# Reshaping a minibinder for DNA polymerase-3 subunit epsilon

The target is DNA polymerase-3 subunit epsilon from Bacteroidota: MEYAVVDIETTGGNAGGSRITEIAVLIHNGKEVIERWETLVNPQQHIPLYITALTGISNEMVYEAPLFQDIAKELLELLSNRIFVAHNVNFDYSFVRHQLEDAGYKWTAPKLCTVRAARKIKPGLPSYSLGNLCRSLDISLENRHRAGGDADATAVLLSLLINDGALEIQKMIKKTAPDQRLPPNLPPEDFQNLPEKPGVYYFYNAQKKVVYVGKAVNLKKKSSFTLQRSQGYTSKTAFFKGHIRYFF

We start from this 70-residue minibinder: MEEALRRIFEKYRVERLVTRMRDGDFTHILFAAKDEEGDDVLVVLTVNDRTGAASFWAPDADPRDYKKFQ

Predicted complex (target, then binder):
Amino acid sequence: MEYAVVDIETTGGNAGGSRITEIAVLIHNGKEVIERWETLVNPQQHIPLYITALTGISNEMVYEAPLFQDIAKELLELLSNRIFVAHNVNFDYSFVRHQLEDAGYKWTAPKLCTVRAARKIKPGLPSYSLGNLCRSLDISLENRHRAGGDADATAVLLSLLINDGALEIQKMIKKTAPDQRLPPNLPPEDFQNLPEKPGVYYFYNAQKKVVYVGKAVNLKKKSSFTLQRSQGYTSKTAFFKGHIRYFF
Amino acid sequence: MEEALRRIFEKYRVERLVTRMRDGDFTHILFAAKDEEGDDVLVVLTVNDRTGAASFWAPDADPRDYKKFQ
Repeated sequence: MEYAVVDIETTGGNAGGSRITEIAVLIHNGKEVIERWETLVNPQQHIPLYITALTGISNEMVYEAPLFQDIAKELLELLSNRIFVAHNVNFDYSFVRHQLEDAGYKWTAPKLCTVRAARKIKPGLPSYSLGNLCRSLDISLENRHRAGGDADATAVLLSLLINDGALEIQKMIKKTAPDQRLPPNLPPEDFQNLPEKPGVYYFYNAQKKVVYVGKAVNLKKKSSFTLQRSQGYTSKTAFFKGHIRYFF
Repeated sequence: MEEALRRIFEKYRVERLVTRMRDGDFTHILFAAKDEEGDDVLVVLTVNDRTGAASFWAPDADPRDYKKFQ
């Protein structure tokens, strides 16, 4: 079983409007990294100053970098038939999937989130952000906030997690299988950010009338399950106001 | 913008304002916060100053690593 450990840098947080500026892919065989690939990407949009301050990636650096479409086929080949692994995986997955689709490629993969895996396999640590988690586990972290350095650290973390919790890793991969679908009108970021805690959720039709009200022990799981069952509806953008709201 | 701020305060325990900056037609407001699990996060609120549209996200970053913003 092979894993593609991915880290990206972007121009912002929304896969629909922001774009990748750097990507690293490390092929992991379940024990160690066996192949490494990374590139800057010209996002064809402005990189905000706060991003440059965080990542060190400037508009000047990416000006001569390849466009995503120029590297899309090579990236797809690296990702194919592998488990997509990242720290906060849905963020990276949504960007990669969106930009591959824009380049004309349809791609899905099973996912593994190293944040969620670390919380389950190594509970009780002070923080599960990549930097703090690496410090807690004595993982070397160089070139922080660059895709290559962050991916290197994530790959070492993956090796530790597989060593300590292979069975839990398998369970998590199955739960993220590509057959989990969201309505087209629900932004992936809003779903990714849903709490895994008790709550109340509302689904609205296009006329902003409540068509369903639910209560859940795990709000994210229940909302996903309900949406899958109701895929025949026309969905609209979800709005959050104290509770999770979705429009069909 | 008010709705985005309300959602941030509901999802995160905001501890301080790191910085506010304008970049073209956009204003970016960076908060040091805790997520629901108690982890330190950086939350970025972006407002399109022309339309009023706002969004937010939490890059995987420790607010303490942003010396430029302290």

The binder's strands meet a largely nonpolar target patch around Leu49, Tyr50 and Ile51, while its acidic residues face the target's Arg119, Arg135 and Arg144. All structures here are models, so every effect on binding is a prediction rather than a measurement.

Each design makes its changes to the best binder so far, the incumbent, and is compared with it.

## Glutamate 3 to glutamine, glutamate 10 to glutamine

Both glutamates sit in the binder's first helix, without lasting target contact. Computed binding stays about level, and we keep the starting design. The pose shifts, but neither glutamine engages the target.

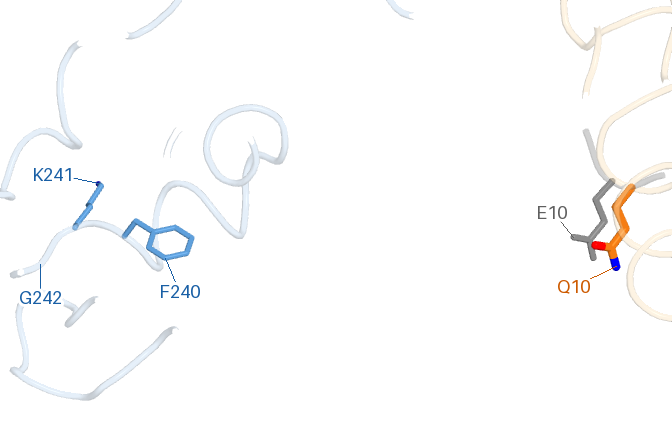
Glutamate 10 to glutamine near target Phe240, Lys241 and Gly242, with the old side chain gray, the new one orange and target residues blue. Each close-up shows one of several predicted models, with close polar atoms joined by dashes; the text follows the consensus of the predictions, so the two can differ.

## Lysine 11 to leucine, aspartate 35 to tyrosine

Neither Lys11, in the first helix, nor Asp35, in the second strand, holds on to the target. Again computed binding hardly moves, and the incumbent stays. The new side chains find no steady partner either.

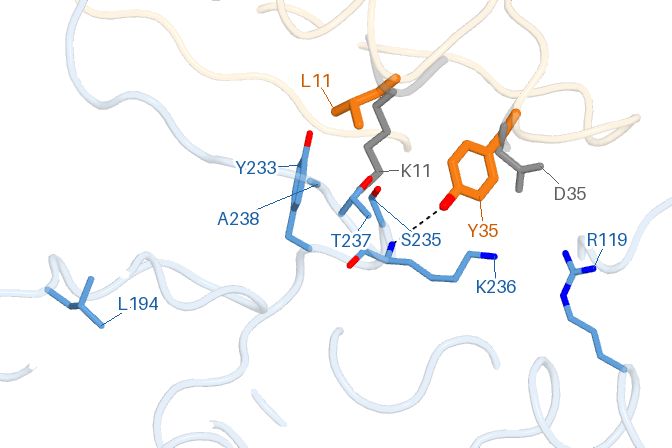
Lysine 11 to leucine and aspartate 35 to tyrosine, with target residues including Arg119, Tyr233 and Lys236.

## Aspartate 23 to glutamate, histidine 28 to tyrosine

Asp23, in the first strand, lies against target His46 and Leu49, hydrogen-bonding to the histidine and the leucine's backbone. His28, in the second, rests on target Pro48 and Tyr50.

Computed binding goes up, and this becomes the incumbent. Glu23 keeps those bonds and also reaches Pro48, while Tyr28 covers the same partners as the histidine. The pose adjusts, adding a salt bridge from binder Glu37 to target Arg119. Longer reach or a broader ring could explain the gain.

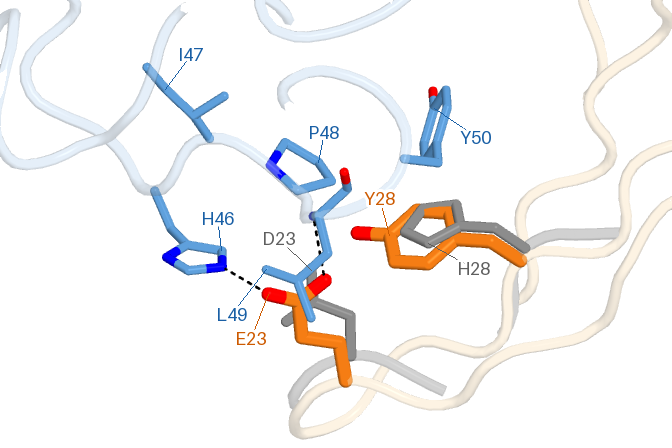
Aspartate 23 to glutamate and histidine 28 to tyrosine, beside target His46 through Tyr50.

## Glutamate 23 to phenylalanine, aspartate 60 to isoleucine

Glu23 bonds to target His46 and Leu49. Asp60, in a loop, bonds to the backbone of target Leu130 and forms a salt bridge with Arg144. The pair is predicted to destabilize the complex greatly. Phe23 merely rests on His46, and Ile60 on target Ser129; nonpolar packing apparently cannot replace the polar links.

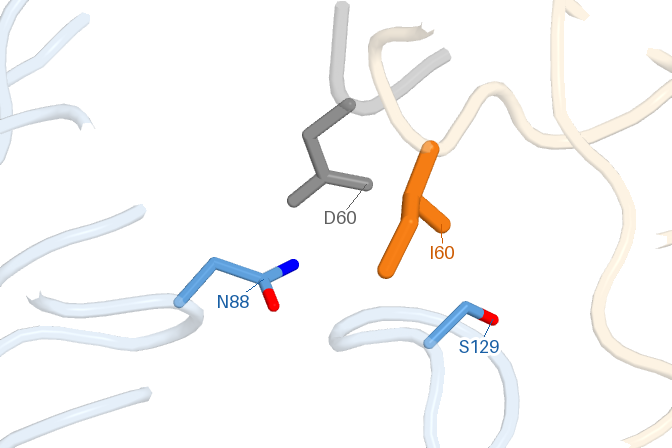
Aspartate 60 to isoleucine near target Asn88 and Ser129, with the old binder overlaid on the new pose.

## Glutamate 23 to valine, tyrosine 66 to leucine

Here we change Glu23, the partner of target His46, along with Tyr66, which leans from the second helix onto target Ala53 and Leu54. Computed binding falls steeply. Val23 only grazes His46 and Leu66 loses contact, so both may be too short.

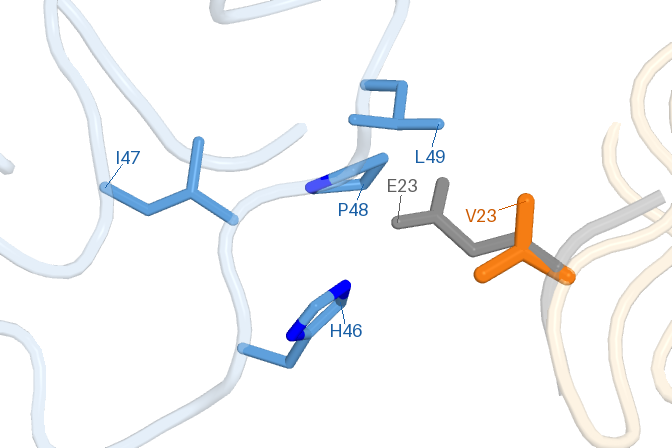
Glutamate 23 to valine, beside target His46 through Leu49.

## Glutamate 37 to tryptophan, aspartate 62 to alanine

These loop residues meet target Arg119 through a salt bridge and Asn132 through a hydrogen bond, respectively. Computed binding is essentially unchanged, and the incumbent stands. Trp37 lies against Arg119, while Ala62 makes no steady contact. Both bonds may be dispensable, though the binder adopts a different pose, which clouds the comparison.

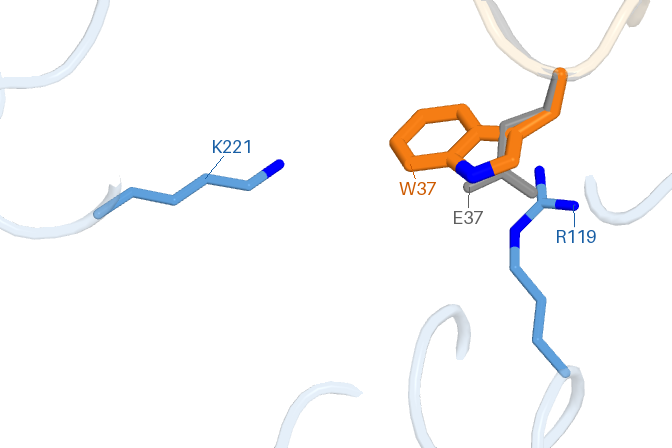
Glutamate 37 to tryptophan near target Arg119 and Lys221, with the old binder overlaid on the new pose.

## Leucine 42 to tyrosine, tryptophan 57 to asparagine

Leu42, in the third strand, touches target Leu54. Trp57, in the fourth, covers target Gly12, Gly13, Tyr50, Ile51 and Phe91, and hydrogen-bonds to Tyr50. Computed binding drops sharply, and no reliable pose emerges. Losing the large ring is a plausible cause, though Tyr42 may contribute.

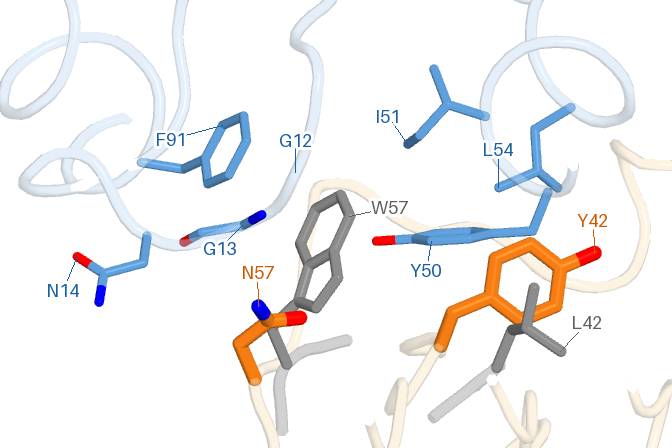
Tryptophan 57 to asparagine and leucine 42 to tyrosine, with target Gly12, Gly13, Tyr50, Leu54 and Phe91.

## Tryptophan 57 to glutamine, aspartate 60 to serine

Trp57 spans the target surface from Gly12 to Phe91, and Asp60 links to target Leu130 and Arg144. These changes are predicted to destabilize the complex severely. Gln57 hydrogen-bonds to Tyr50 and the Gly13 backbone without the ring's packing, and Ser60 just brushes target Asn88 and His145. Hydrogen bonding alone seems insufficient at 57, although the lost charge at 60 could also matter.

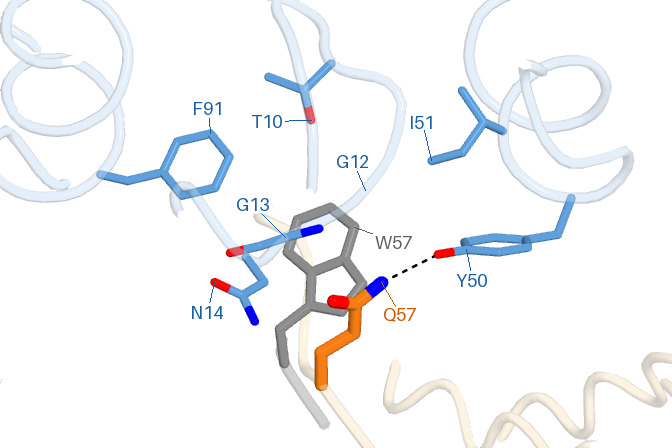
Tryptophan 57 to glutamine, among target Gly12, Gly13, Tyr50, Ile51 and Phe91.

## Glutamate 23 to lysine, aspartate 62 to proline

Glu23 accepts hydrogen bonds at target His46 and Leu49, and Asp62 bonds to target Asn132. Computed binding goes far down, leaving no trustworthy pose. Lysine cannot accept those bonds, and proline may distort the loop, but both explanations are conjecture.

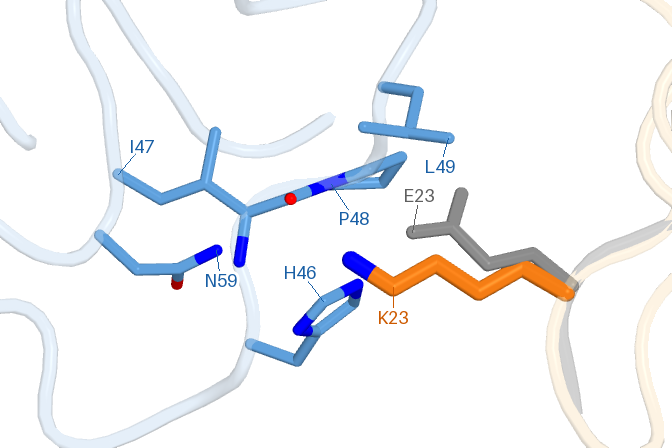
Glutamate 23 to lysine near target His46 through Leu49, with the variant overlaid on the earlier pose.

## Leucine 30 to tryptophan, phenylalanine 69 to tryptophan

Leu30, in the second strand, skims target Tyr50. Phe69, in the second helix, contacts target Ala53, Leu54 and His145. Computed binding goes down. Trp30 settles onto Tyr50 and Leu54, but Trp69 disengages, and binder Leu42 and Tyr66 each lose packing. The added bulk may crowd this patch.

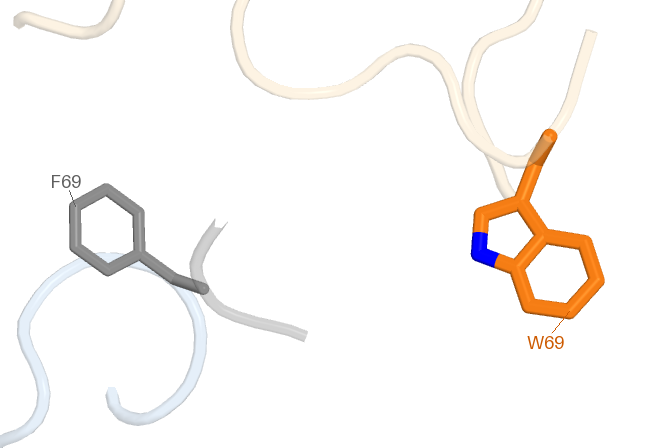
Phenylalanine 69 to tryptophan, with the old binder overlaid on the new pose and no target residue near enough to draw.

## Threonine 19 to proline, tryptophan 57 to tyrosine

Thr19, in the first strand, has no steady target partner, whereas Trp57 packs broadly, including on target Tyr50 and Ile51. A large destabilization of the complex is predicted. Tyr57 keeps the hydrogen bond to Tyr50 but stops packing on it and on Ile51. The smaller ring may fit less well, or Pro19, still out of contact, may disrupt its strand.

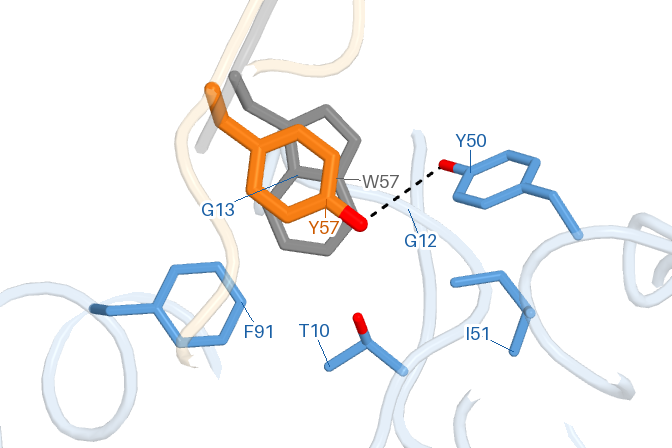
Tryptophan 57 to tyrosine, among target Gly12, Gly13, Tyr50, Ile51 and Phe91.

## Glutamate 23 to isoleucine, tyrosine 28 to threonine

Together, Glu23 and Tyr28 cover target His46, Pro48, Leu49 and Tyr50. Computed binding plunges, and the binder cannot be placed with confidence. Presumably, removing both a carboxylate and a ring leaves too little to hold this edge.

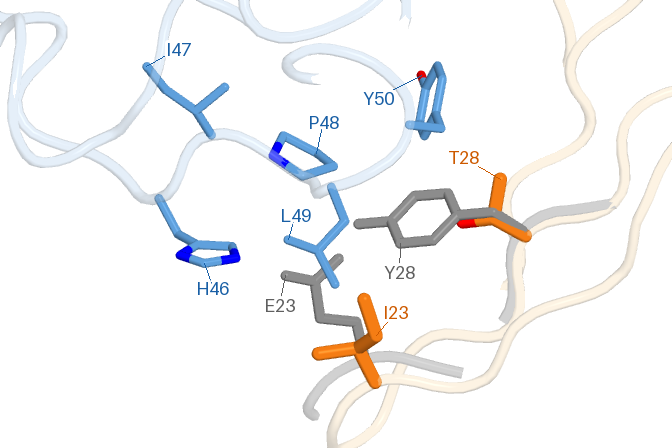
Glutamate 23 to isoleucine and tyrosine 28 to threonine near target His46 through Tyr50, with the variant overlaid on the earlier pose.

## Glutamate 23 to glutamine, glutamate 37 to methionine

Glu23 bonds to target His46 and Leu49, while Glu37 pairs with target Arg119. The changes are predicted to destabilize the complex strongly. Gln23 preserves the hydrogen bonds but no longer packs on His46, and Met37 leaves Arg119. Since tryptophan was tolerated at 37, the charge at 23 may matter, but that tryptophan did keep touching Arg119.

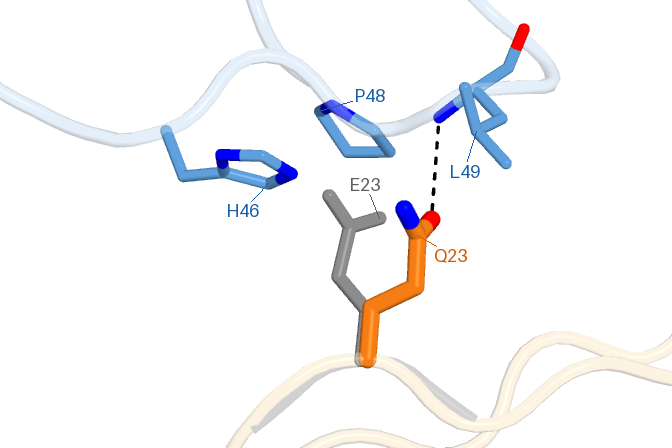
Glutamate 23 to glutamine near target His46, Pro48 and Leu49, with the old binder overlaid on the new pose.

## Leucine 42 to arginine, aspartate 60 to serine

Leu42 rests on target Leu54, and Asp60 ties into target Leu130 and Arg144. Computed binding is much lower. Arg42 finds no partner, and Ser60 again makes only glancing contact. Lost packing and the lost salt bridge could both contribute.

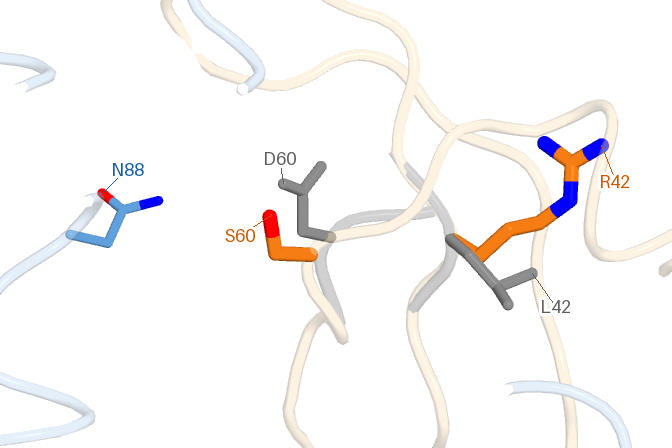
Aspartate 60 to serine and leucine 42 to arginine, with target Asn88 and the old binder overlaid on the new pose.

## Aspartate 35 to asparagine, proline 59 to leucine

Asp35 has no steady target contact, and Pro59, in the fourth strand, touches target Leu54. Computed binding goes up substantially, giving us a new incumbent.

Asn35 stays out of contact, and Leu59 still meets Leu54. The pose shifts, and binder Asp40 gains hydrogen bonds to target Ser127 and Asn132, while some packing by binder Leu42, Trp57 and Tyr66 is lost. Leucine may let the strand settle more favorably, but neither change is tested alone.

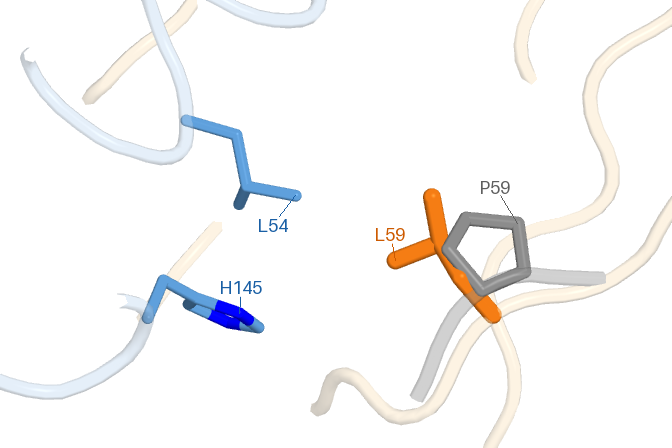
Proline 59 to leucine, beside target Leu54 and His145.

## Aspartate 62 to phenylalanine, phenylalanine 69 to tyrosine

Asp62 now touches target Asn132 and forms a salt bridge with Arg135. Phe69 sits on target Tyr50, Ala53 and Leu54. Computed binding goes down sharply. Phe62 only grazes target Arg144, Tyr69 loses Tyr50, and binder Asp60 loses its bonds to Arg144. Alanine was tolerated at 62 in an earlier background, so bulk there, or the new hydroxyl at 69, may matter more than charge.

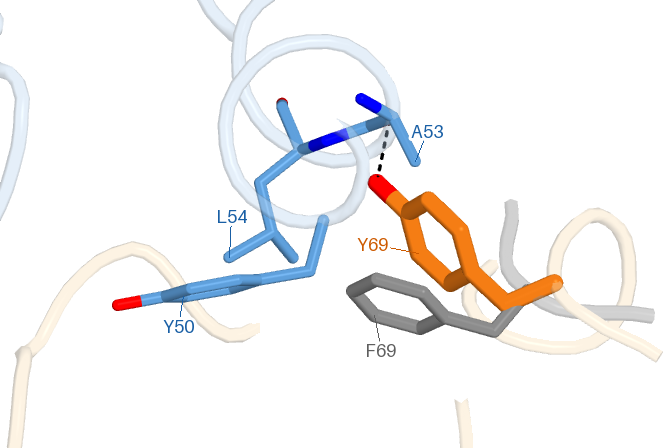
Phenylalanine 69 to tyrosine, against target Tyr50, Ala53 and Leu54.

## Aspartate 60 to glutamate, aspartate 65 to arginine

Asp60 bridges target Leu130 and Arg144. Asp65, in the second helix, touches target Leu54 and hydrogen-bonds to His145. The pair is predicted to destabilize the complex considerably. Glu60 bonds to the backbones of target Leu130 and Gly131 but misses Arg144. Arg65 gives up His145 for salt bridges with target Glu9 and Asp150. These apparently do not compensate, suggesting that geometry matters as well as charge.

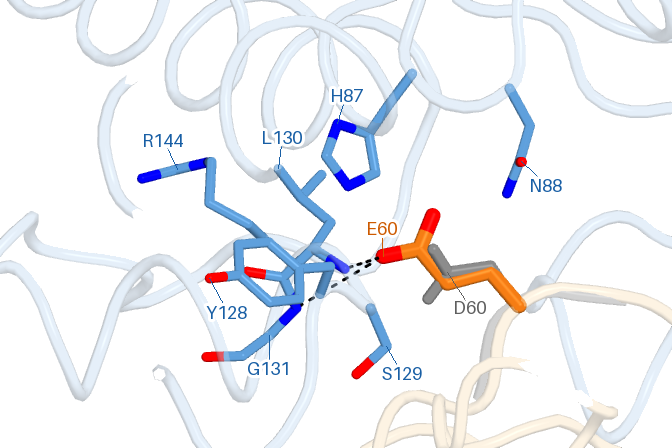
Aspartate 60 to glutamate, with target Ser129, Leu130, Gly131 and Arg144.

## What this target wants

The best design carries Glu23, Tyr28, Asn35 and Leu59. Its modeled interface is confident, and its computed binding is far above the start: MEEALRRIFEKYRVERLVTRMREGDFTYILFAAKNEEGDDVLVVLTVNDRTGAASFWALDADPRDYKKFQ

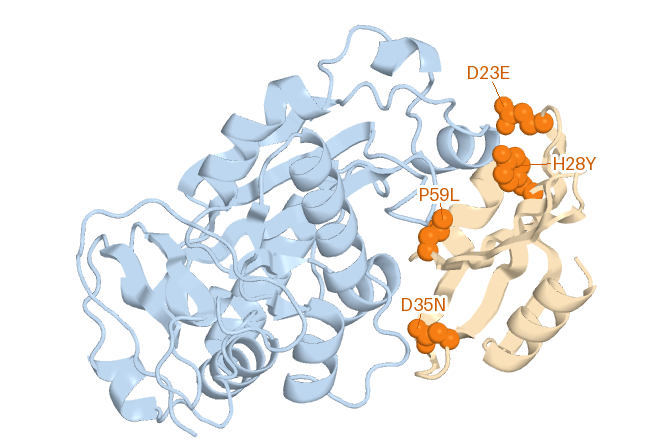
The final complex, with the target pale blue, the binder pale orange and side chains that differ from the start as orange spheres.

The predictions favor nonpolar cover over the target's Leu49 to Leu54 stretch: Met21, Tyr28, Leu30 and Val44 around Tyr50, Leu59 on Leu54, and Phe69 across both. They also favor tryptophan at 57, reaching from the target's glycines to Ile51 and Phe91.

Around that patch, they favor well-placed acids: glutamate at 23 for target His46 and the Leu49 backbone, and the shorter aspartate at 60 for Leu130 and Arg144. Binder Asp39, Asp40, Asp62 and Asp65 add links to target Arg119, Ser127, Arg135 and His145, respectively.

Because changes come in pairs, individual credit remains uncertain. Still, the predictions argue against removing the acid at 23, replacing Trp57 or Asp60, or enlarging Phe69, and they show little return from the changes tried in the first helix.